The target is the bacterial small ribosomal subunit protein uS8, which binds 16S ribosomal RNA. The site spans helices, short strands and a loop, and the binder is an antibody Fv with a heavy and a light chain.

Target sequence: MMTDPIADMLTRIRNAHLALHKEVSVPSSKMKEAIAAILKQEGYVDDVTVEDRNINIQLKYFKGKPAIEGLKRMSKPGRRVYVGAHEIPRVQNGLGICILSTSHGVLAGDKAHQMKVGGELLCEIW

Starting Fv sequences: VH: QVQLVQSGAEVKKPGASVKVSCKAFGYSFTKYAIHWVRQAPGQGLEWVGWIDPKNGNTNYAQKFQGRVTMTRDTSISTAYMELSRLRSDDTAVYYCARIWNAEYSLGIWGQGTMVTVSS VL: DIQMTQSPSSVSASVGDRVTIACRASESIGLYLNWYQQRPGKAPQLLIYAAFFLQSGVPSRFSGSGSGTDFTLTINSLQPEDFATYYCQQSYSLTLTFGGGTKLEIK

Folding the sequences together gives this model.
Amino acid sequence: MMTDPIADMLTRIRNAHLALHKEVSVPSSKMKEAIAAILKQEGYVDDVTVEDRNINIQLKYFKGKPAIEGLKRMSKPGRRVYVGAHEIPRVQNGLGICILSTSHGVLAGDKAHQMKVGGELLCEIW
Amino acid sequence: QVQLVQSGAEVKKPGASVKVSCKAFGYSFTKYAIHWVRQAPGQGLEWVGWIDPKNGNTNYAQKFQGRVTMTRDTSISTAYMELSRLRSDDTAVYYCARIWNAEYSLGIWGQGTMVTVSS
Amino acid sequence: DIQMTQSPSSVSASVGDRVTIACRASESIGLYLNWYQQRPGKAPQLLIYAAFFLQSGVPSRFSGSGSGTDFTLTINSLQPEDFATYYCQQSYSLTLTFGGGTKLEIK
């Protein structure tokens, strides 16, 4: 039984990067697909595909080091974190991103700020 | 289960106003924005705007600024779109649609409301 | 506003054919591109979101690809129920815009 599917996704990515794997597979869900799309859009991964109900992520490296330096799960089952539009964090002084679940869908923090919407703070990536 | 049910067809004269309703079922109404999209006969889809039912905030396409008002009544889980100073080119089917759970895409649509503007 | 251009405006094809529909954005929209199917007399239905993720219940013969400005919707092995109009739509900007539509007619 999986209690935090987003944490599982982030852990699989972290572990695959530590092992210097070219790719990682996670079970598909709408939330995870939205997060993966943002990772590709923001340049943290090389590619994202879906095969047989799994999301396959092509991991990105610069000179042998992971493009994703860190991943932090914020809001968790049993301890949710919500932020208003003015409370959206600047991850690593703007060098990273955060990802929110909002009434307008799953958004990168800067887009949510631009739209003046808050939501559940899912994770931070840098 | 999750559905949006819209009010019935309307026939209006130029210069009048129309108010279309969109009642939500099967989910927490204030959780997701409601979008309005129209389609003139034989034409494509045109975004009108959205309302956030939680706080009543709205965003309208520039073409409709000053003529459209979106509201909601959270006690009956209903969103409204009112379009004033109607012209014949406002003749269209007006759809309400909801953001899908984990996406900023329109995954749930109402059945549409035909608004006919003729003299 | 971001202009979305679809081509072709219509296409006739036979059952079993492979059909490709193009959508071009006037500026880069990354992966913020959705595809909708609208059957005659019905509301649109979401087919594909984030350029390539299939919505629940959509047959695997549908696929999406592309990023940035150029996107495609592909239907492999066309079926009679695929007779419909297809729209792309960007959600990159604060104002959503749709392509002009591609009407698919089955010979």
């Amino acid at each position: 039984m999986m209690t935090d599917p987003i944490a599982d996704m982030l852990t699989r990515i972290r572990n695959a990067h530590l092992a210097l794997h070219k790719e990682v597979s996670v079970p598909s869900s709408k939330m995870k697909e939205a997060i993966a799309a943002i990772l590709k859009q923001e340049g943290y991964v090389d590619d994202v595909t879906v095969e047989d109900r799994n999301i396959n992520i092509q991991l990105k490296y610069f000179k042998g080091k992971p493009a994703i330096e860190g991943l932090k799960r914020m809001s968790k089952p049993g301890r949710r974190v919500y932020v208003g539009a003015h409370e959206i964090p600047r991850v690593q002084n703007g060098l990273g991103i955060c990802i929110l679940s909002t009434s307008h869908g799953v958004l990168a923090g800067d887009k949510a700020h631009q739209m003046k919407v808050g939501g559940e703070l899912l994770c931070e990536i840098w | 289960q999750v559905q949006l049910v819209q009010s019935g067809a309307e026939v209006k004269k130029p210069g009048a106003s129309v108010k279309v309703s969109c009642k939500a079922f099967g989910y927490s109404f204030t959780k997701y924005a409601i979008h309005w999209v129209r389609q003139a006969p034989g034409q494509g889809l045109e975004w009108v705007g959205w309302i956030d039912p939680k706080n009543g905030n709205t965003n309208y396409a520039q073409k409709f600024q000053g003529r459209v008002t979106m509201t909601r009544d959270t006690s009956i889980s209903t969103a409204y779109m009112e379009l004033s100073r109607l012209r014949s080119d406002d003749t269209a089917v007006y759809y309400c649609a909801r953001i899908w759970n984990a996406e900023y895409s329109l995954g749930i649509w109402g059945q549409g409301t035909m608004v006919t503007v003729s003299s | 506003d971001i202009q979305m251009t679809q081509s072709p405006s219509s296409v006739s094809a036979s059952v079993g054919d492979r059909v490709t529909i193009a959508c071009r954005a006037s500026e880069s929209i990354g992966l913020y591109l959705n595809w909708y199917q609208q059957r005659p007399g019905k509301a649109p239905q979401l087919l594909i979101y984030a350029a390539f993720f299939l919505q629940s219940g959509v047959p695997s013969r549908f696929s999406g690809s592309g990023s940035g400005t150029d996107f495609t919707l592909t239907i492999n092995s066309l079926q009679p129920e695929d007779f419909a109009t297809y729209y792309c739509q960007q959600s990159y900007s604060l104002t959503l815009t749709f392509g002009g539509g591609t009407k698919l007619e089955i010979k």

Numbering is sequential along each chain and follows no antibody scheme. Binder residues are marked heavy or light, and all others belong to the target. One side of the site holds helical K30, E33, K40 and Q41, with strand residues V48 and V50. The other holds loop residues S103 and H104, followed by V106, K111, M115 and V117.

Every structure and outcome here comes from a prediction model, and no binding was measured. Each variant is built on the baseline, the best design so far, and compared with it.

## Variant 1: heavy 31

Heavy K31Y, in CDR-H1, is computed to be unfavorable. The lysine only grazes S103, and the tyrosine does the same, so the contacts do not explain the result. The starting design remains the baseline.

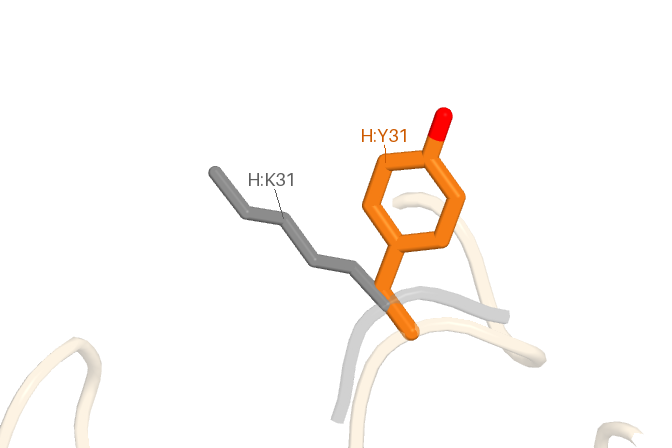
Heavy K31Y, with the old side chain in gray and the new in orange; target residues, blue in close-ups, are too distant to be drawn here. Only one of the repeated predictions is pictured each time, with dashes for its possible hydrogen bonds; a bond that most other predictions lack is treated as absent in the text.

## Variant 2: heavy 102 and light 31, 91, 94

Heavy A102F with light L31V, S91E and L94P comes out behind in the prediction. The phenylalanine in CDR-H3 keeps the alanine's contact with K30 and reaches M31. Light V31 adds A37 while retaining K40 and a backbone hydrogen bond to Q41. Light E91 still bonds to K111 through its backbone, and light P94 still rests against Q114 and M115. With contacts kept or extended, the cause of the setback is unclear, and the set is dropped.

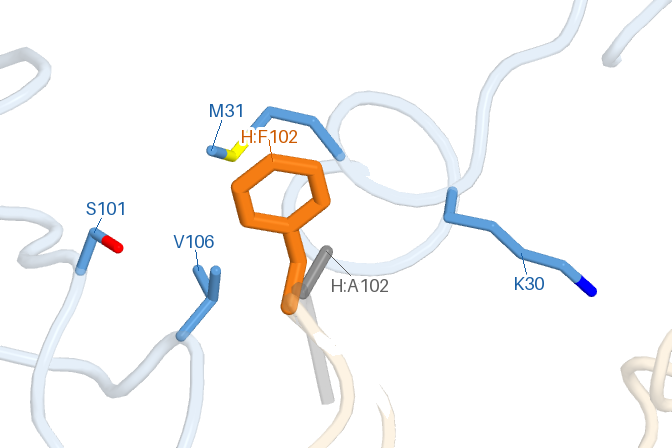
Heavy A102F with target K30, M31, S101 and V106.

## Variant 3: heavy 33

Heavy A33Q is computed to be strongly unfavorable. In the baseline, this CDR-H1 alanine lies against H104 and forms a backbone-to-backbone hydrogen bond with S103. With glutamine, the model cannot place the Fv reliably. A bond between backbones requires a close approach, which probably leaves little room for more than a methyl group. Alanine stays.

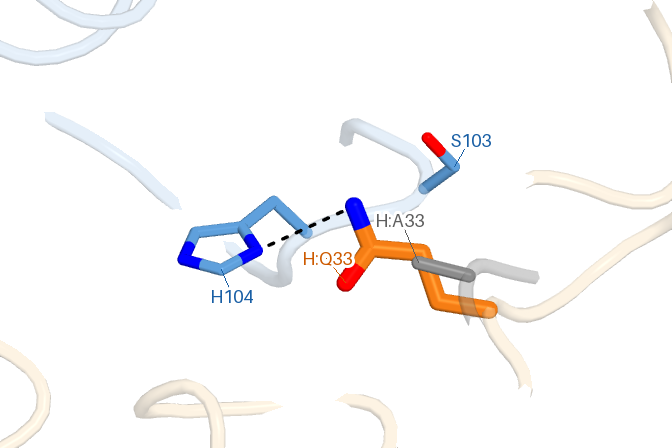
Heavy A33Q with target S103 and H104.

## Variant 4: heavy 50 and light 32, 93, 94

The combination of heavy W50T and light Y32H, S93E and L94W comes out behind. Heavy W50 lies against H104, which the small threonine hardly reaches. Light 32 exchanges Q41 for K111, and light 93 stays peripheral. Light W94 gives up Q114 but contacts H104, M115 and V117 and hydrogen bonds to the M115 backbone.

Elsewhere, light L31 loses its bond to Q41 and light F52 leaves V48. These losses may outweigh what the new tryptophan adds, though no replacement is tested alone. None is kept.

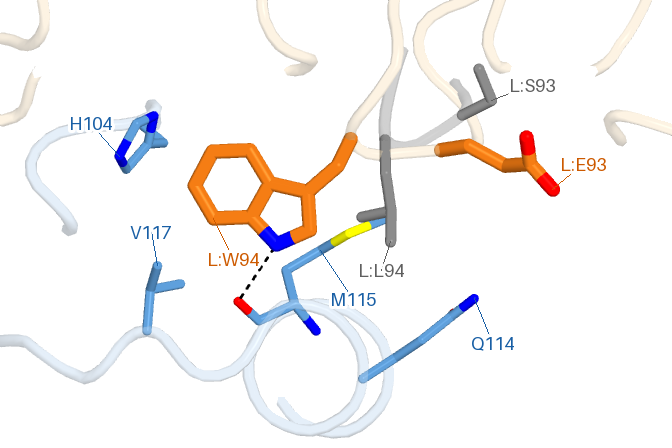
Light L94W and S93E with target H104, Q114, M115 and V117.

## Variant 5: heavy 33, 100 and light 49

Heavy A33Y and W100Y with light Y49E fall far behind in the prediction. Beforehand, heavy A33 meets S103 and H104, heavy W100 and the framework residue light Y49 both contact K30, and light Y49 hydrogen bonds to E33. The variant yields no trustworthy arrangement from which to read new contacts, and it is discarded. Crowding at heavy 33 would fit variant 3, although the other replacements may contribute.

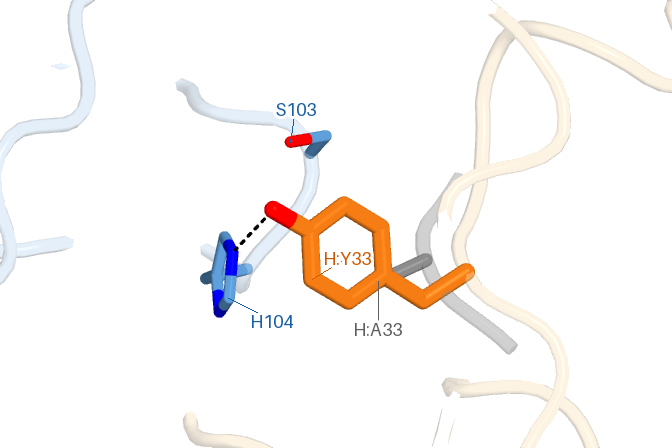
Heavy A33Y with target S103 and H104.

## Variant 6: heavy 33 and light 91, 94

Together, heavy A33N and light S91D and L94T are computed to be strongly unfavorable. The placement is again uncertain, so the fate of light 91's bond to K111 and light 94's contacts with Q114 and M115 is unknown. Even the modest asparagine may be too large beside S103 and H104, though its effect is not isolated. The baseline is unchanged.

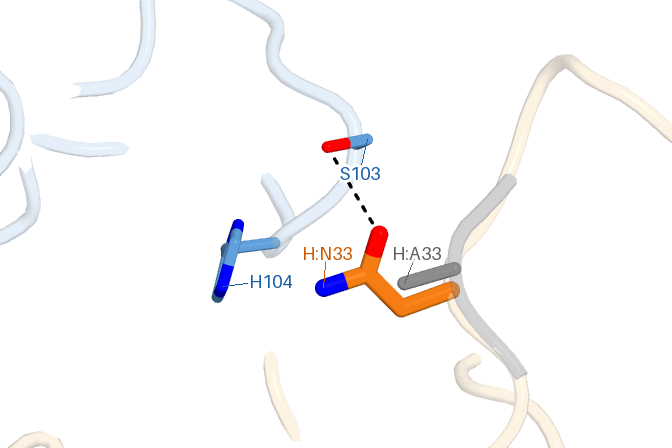
Heavy A33N with target S103 and H104.

## Variant 7: heavy 102

On its own, heavy A102R comes out behind. The alanine contacts K30, whereas the arginine lies against A34, and light L94 loses Q114. A long, positive side chain may fit poorly near a target lysine. Since phenylalanine here was also part of a losing variant, size is a plausible shared problem. Alanine is retained.

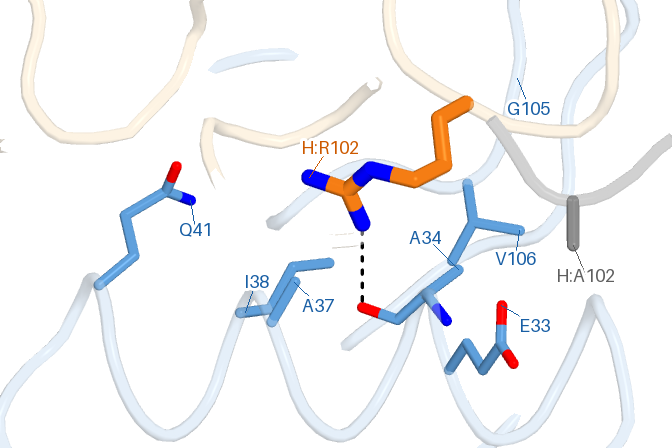
Heavy A102R, with the old binder overlaid on the new pose, among target E33, A34, A37, Q41 and V106.

## Variant 8: heavy 31, 103 and light 91, 93

Heavy K31D and E103Q with light S91T and S93G come out ahead in the prediction. Heavy E103 only skims the target, while the neutral glutamine, which can donate as well as accept hydrogen bonds, bonds to Q41. Light T91 preserves the backbone bond to K111, and light G93 adds another, perhaps because glycine lets CDR-L3 bend more freely. Heavy D31 stays at the margin.

Nearby, heavy A102 gains A34 and V106 and heavy Y104 hydrogen bonds to H104, while light Y49 loses its bond to E33. Credit belongs to the set, and all four replacements enter the baseline.

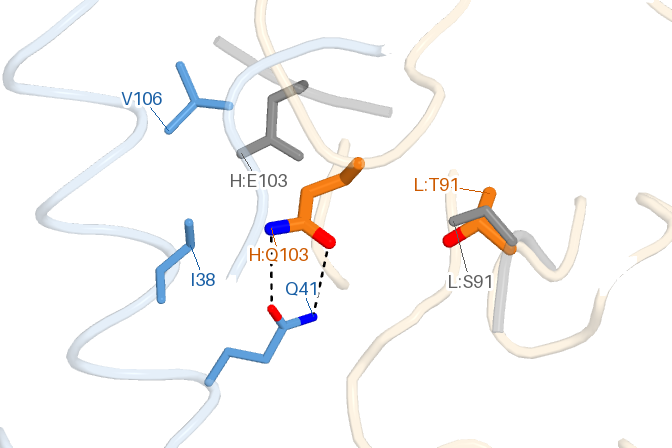
Heavy E103Q and light S91T, with the old binder overlaid on the new pose, and target I38, Q41 and V106.

## Variant 9: heavy 31, 52, 100, 101

The set of heavy D31F, D52N, W100Y and N101V is computed to be strongly unfavorable. Heavy N52 lacks the aspartate's hydrogen bond to S103. Heavy V101 touches K30 and keeps the backbone pairing with V106, but its nonpolar side chain cannot bond to the K30 backbone as asparagine does. Heavy Y100 still meets K30, and heavy F31 remains marginal.

Heavy A102 also loses A34 and V106, and the bond from heavy Y104 to H104 becomes one between backbones. Lost side-chain hydrogen bonds are a plausible cause. Variant 8 remains the baseline.

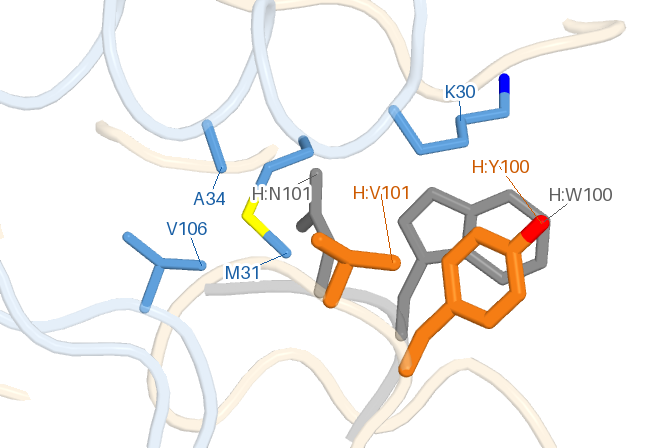
Heavy N101V and W100Y with target K30, M31, A34 and V106.

## Variant 10: heavy 100

Heavy W100P is computed to be favorable. The tryptophan leans on K30, whereas the proline makes no lasting contact with the target. Its CDR-H3 neighbors rearrange: the backbone pairing with V106 passes from heavy N101 to heavy A102, which also trades A34 for M31. Heavy Y104 gains L107, and heavy N101 releases the K30 backbone.

Proline restricts the backbone and may favor a loop shape that fits this surface better. A residue can thus help without touching the target itself. The replacement is carried forward.

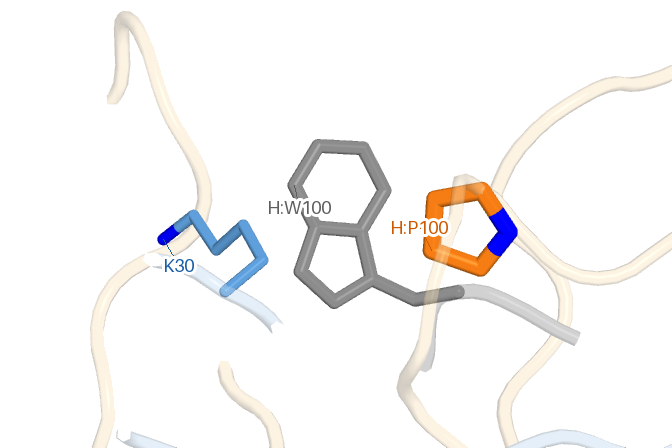
Heavy W100P with target K30.

## Variant 11: light 53, 56, 92

Light F53N, S56E and Y92D come out behind in the prediction. In CDR-L2, light F53 covers E33, A37, V48 and V50, a largely nonpolar patch that the asparagine leaves. Light E56 turns a glancing contact with K30 into a salt bridge, and light D92 keeps the backbone bond to K111.

Heavy N101 gains K30, but light L54 loses its backbone bond to that lysine and heavy A102 loses M31. The salt bridge apparently does not offset the losses, and the set is rejected.

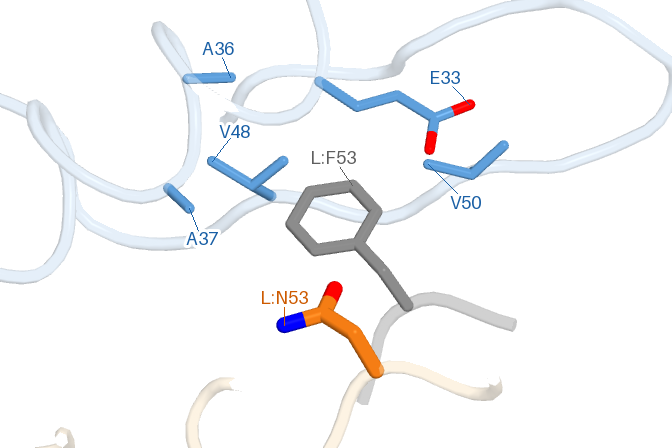
Light F53N with target E33, A36, A37, V48 and V50.

## Variant 12: heavy 33, 99 and light 30, 52

Heavy A33D and I99L with light G30A and F52Y come out far behind. In the baseline, heavy A33 and I99 both contact H104, light F52 meets K40 and V48, and light G30 brushes Q41. The variant has no dependable predicted placement, like every earlier one that replaces heavy A33. That position is the leading suspect, and nothing is carried forward.

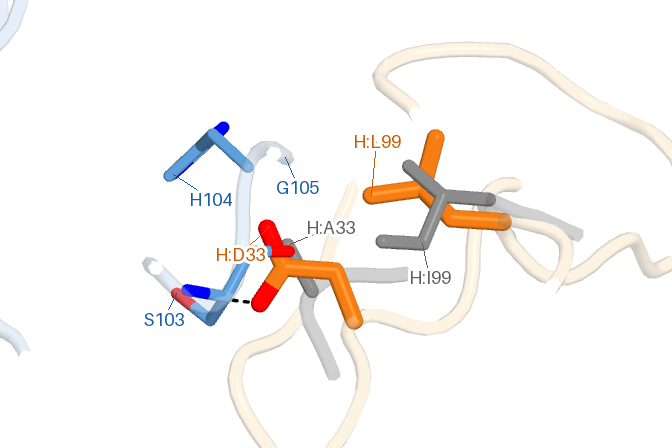
Heavy A33D and I99L with target S103, H104 and G105.

## Variant 13: heavy 52, 101 and light 53

Heavy D52E and N101E with light F53L are computed to be favorable. Longer than aspartate by one carbon, heavy E52 in CDR-H2 keeps the hydrogen bond to S103, adds one to H104, and lies against H104 and V117. Heavy E101 contacts K30 where the asparagine had no stable partner; the opposite charges may help, although no salt bridge appears. Heavy A102 also gains K30.

Light L53 retains only E33 from the phenylalanine's patch, and light G93 loses its bond to K111. The heavy-chain gains may be covering a cost in the light chain, but the effects are not separated. All three replacements join the baseline.

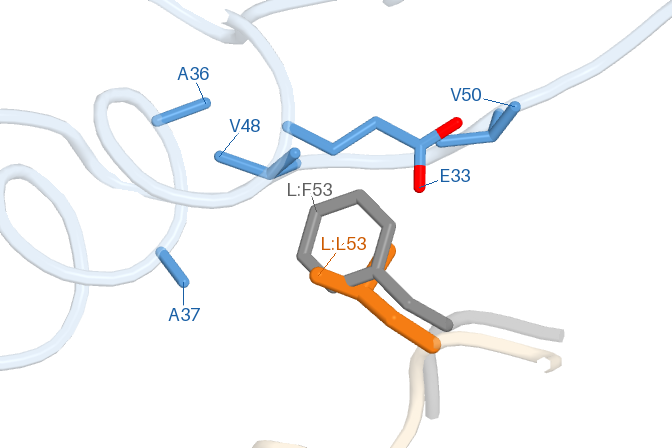
Light F53L with target E33, A36, A37, V48 and V50.

## Variant 14: heavy 32 and light 52, 53, 91

Heavy Y32Q with light F52W, L53F and T91D comes out far behind in the prediction. Heavy 32 stays marginal near S103. Light W52 keeps K40 but exchanges V48 for D47, and the restored light F53 meets A37 and V48 in place of E33. Light D91 keeps its backbone bond to K111, and light G93 regains its own.

Heavy E52, although unchanged, loses its hydrogen bond to S103. This echoes variant 9, but the contacts do not show which replacement is responsible. The set is dropped.

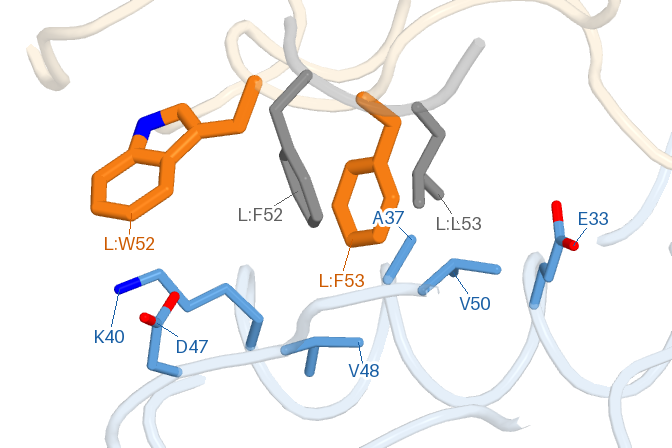
Light L53F and F52W with target E33, A37, K40, D47, V48 and V50.

## The resulting design

Variant 13 is the best overall, far ahead of the start in the prediction and with a confidently modelled interface. It carries heavy K31D, D52E, W100P, N101E and E103Q, and light F53L, S91T and S93G.

Final Fv sequences: VH: QVQLVQSGAEVKKPGASVKVSCKAFGYSFTDYAIHWVRQAPGQGLEWVGWIEPKNGNTNYAQKFQGRVTMTRDTSISTAYMELSRLRSDDTAVYYCARIPEAQYSLGIWGQGTMVTVSS VL: DIQMTQSPSSVSASVGDRVTIACRASESIGLYLNWYQQRPGKAPQLLIYAAFLLQSGVPSRFSGSGSGTDFTLTINSLQPEDFATYYCQQTYGLTLTFGGGTKLEIK

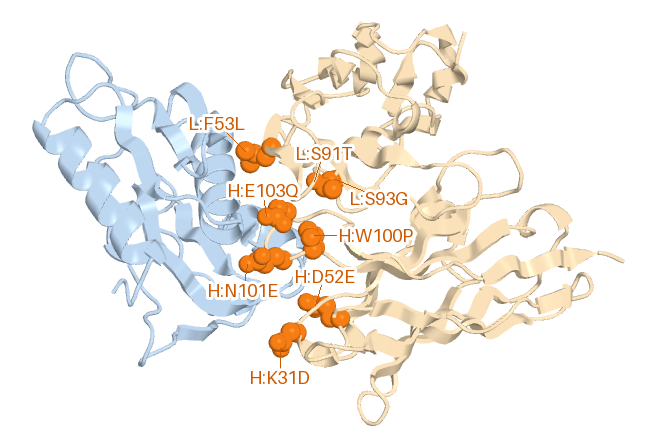
The whole final complex, with the target in pale blue, the binder in pale orange, and side chains that differ from the start as orange spheres.

## What uS8 wants from a binder

The predictions favor a close fit around S103 and H104. Alanine at heavy 33 appears to let the backbones pair, heavy W50, I99 and Y104 supply bulky surfaces against H104, and an acidic side chain at heavy 52 bonds to S103, with glutamate also reaching H104.

In CDR-H3, they favor proline at heavy 100 and a small residue at heavy 102, whose backbone pairs with V106. Polar heavy E101 and Q103 meet K30, with the glutamine finally bonding to that residue's backbone instead of Q41.

On the light chain, the favored design uses nonpolar or aromatic side chains at 31, 32, 52 and 53 across E33, K40, Q41 and V48, and leucine at 94 against Q114 and M115. The backbone of light 54 holds K30, and those of light 91 and 92 hold K111.

The clearest thing to avoid is a larger residue at heavy 33. Tyrosine at heavy 31 and arginine at heavy 102 are each unfavorable alone. Combined variants argue more tentatively against losing heavy 52's bond to S103, putting a small polar residue at light 53, or adding acids at light 91 to 93, where no salt bridge to K111 is seen.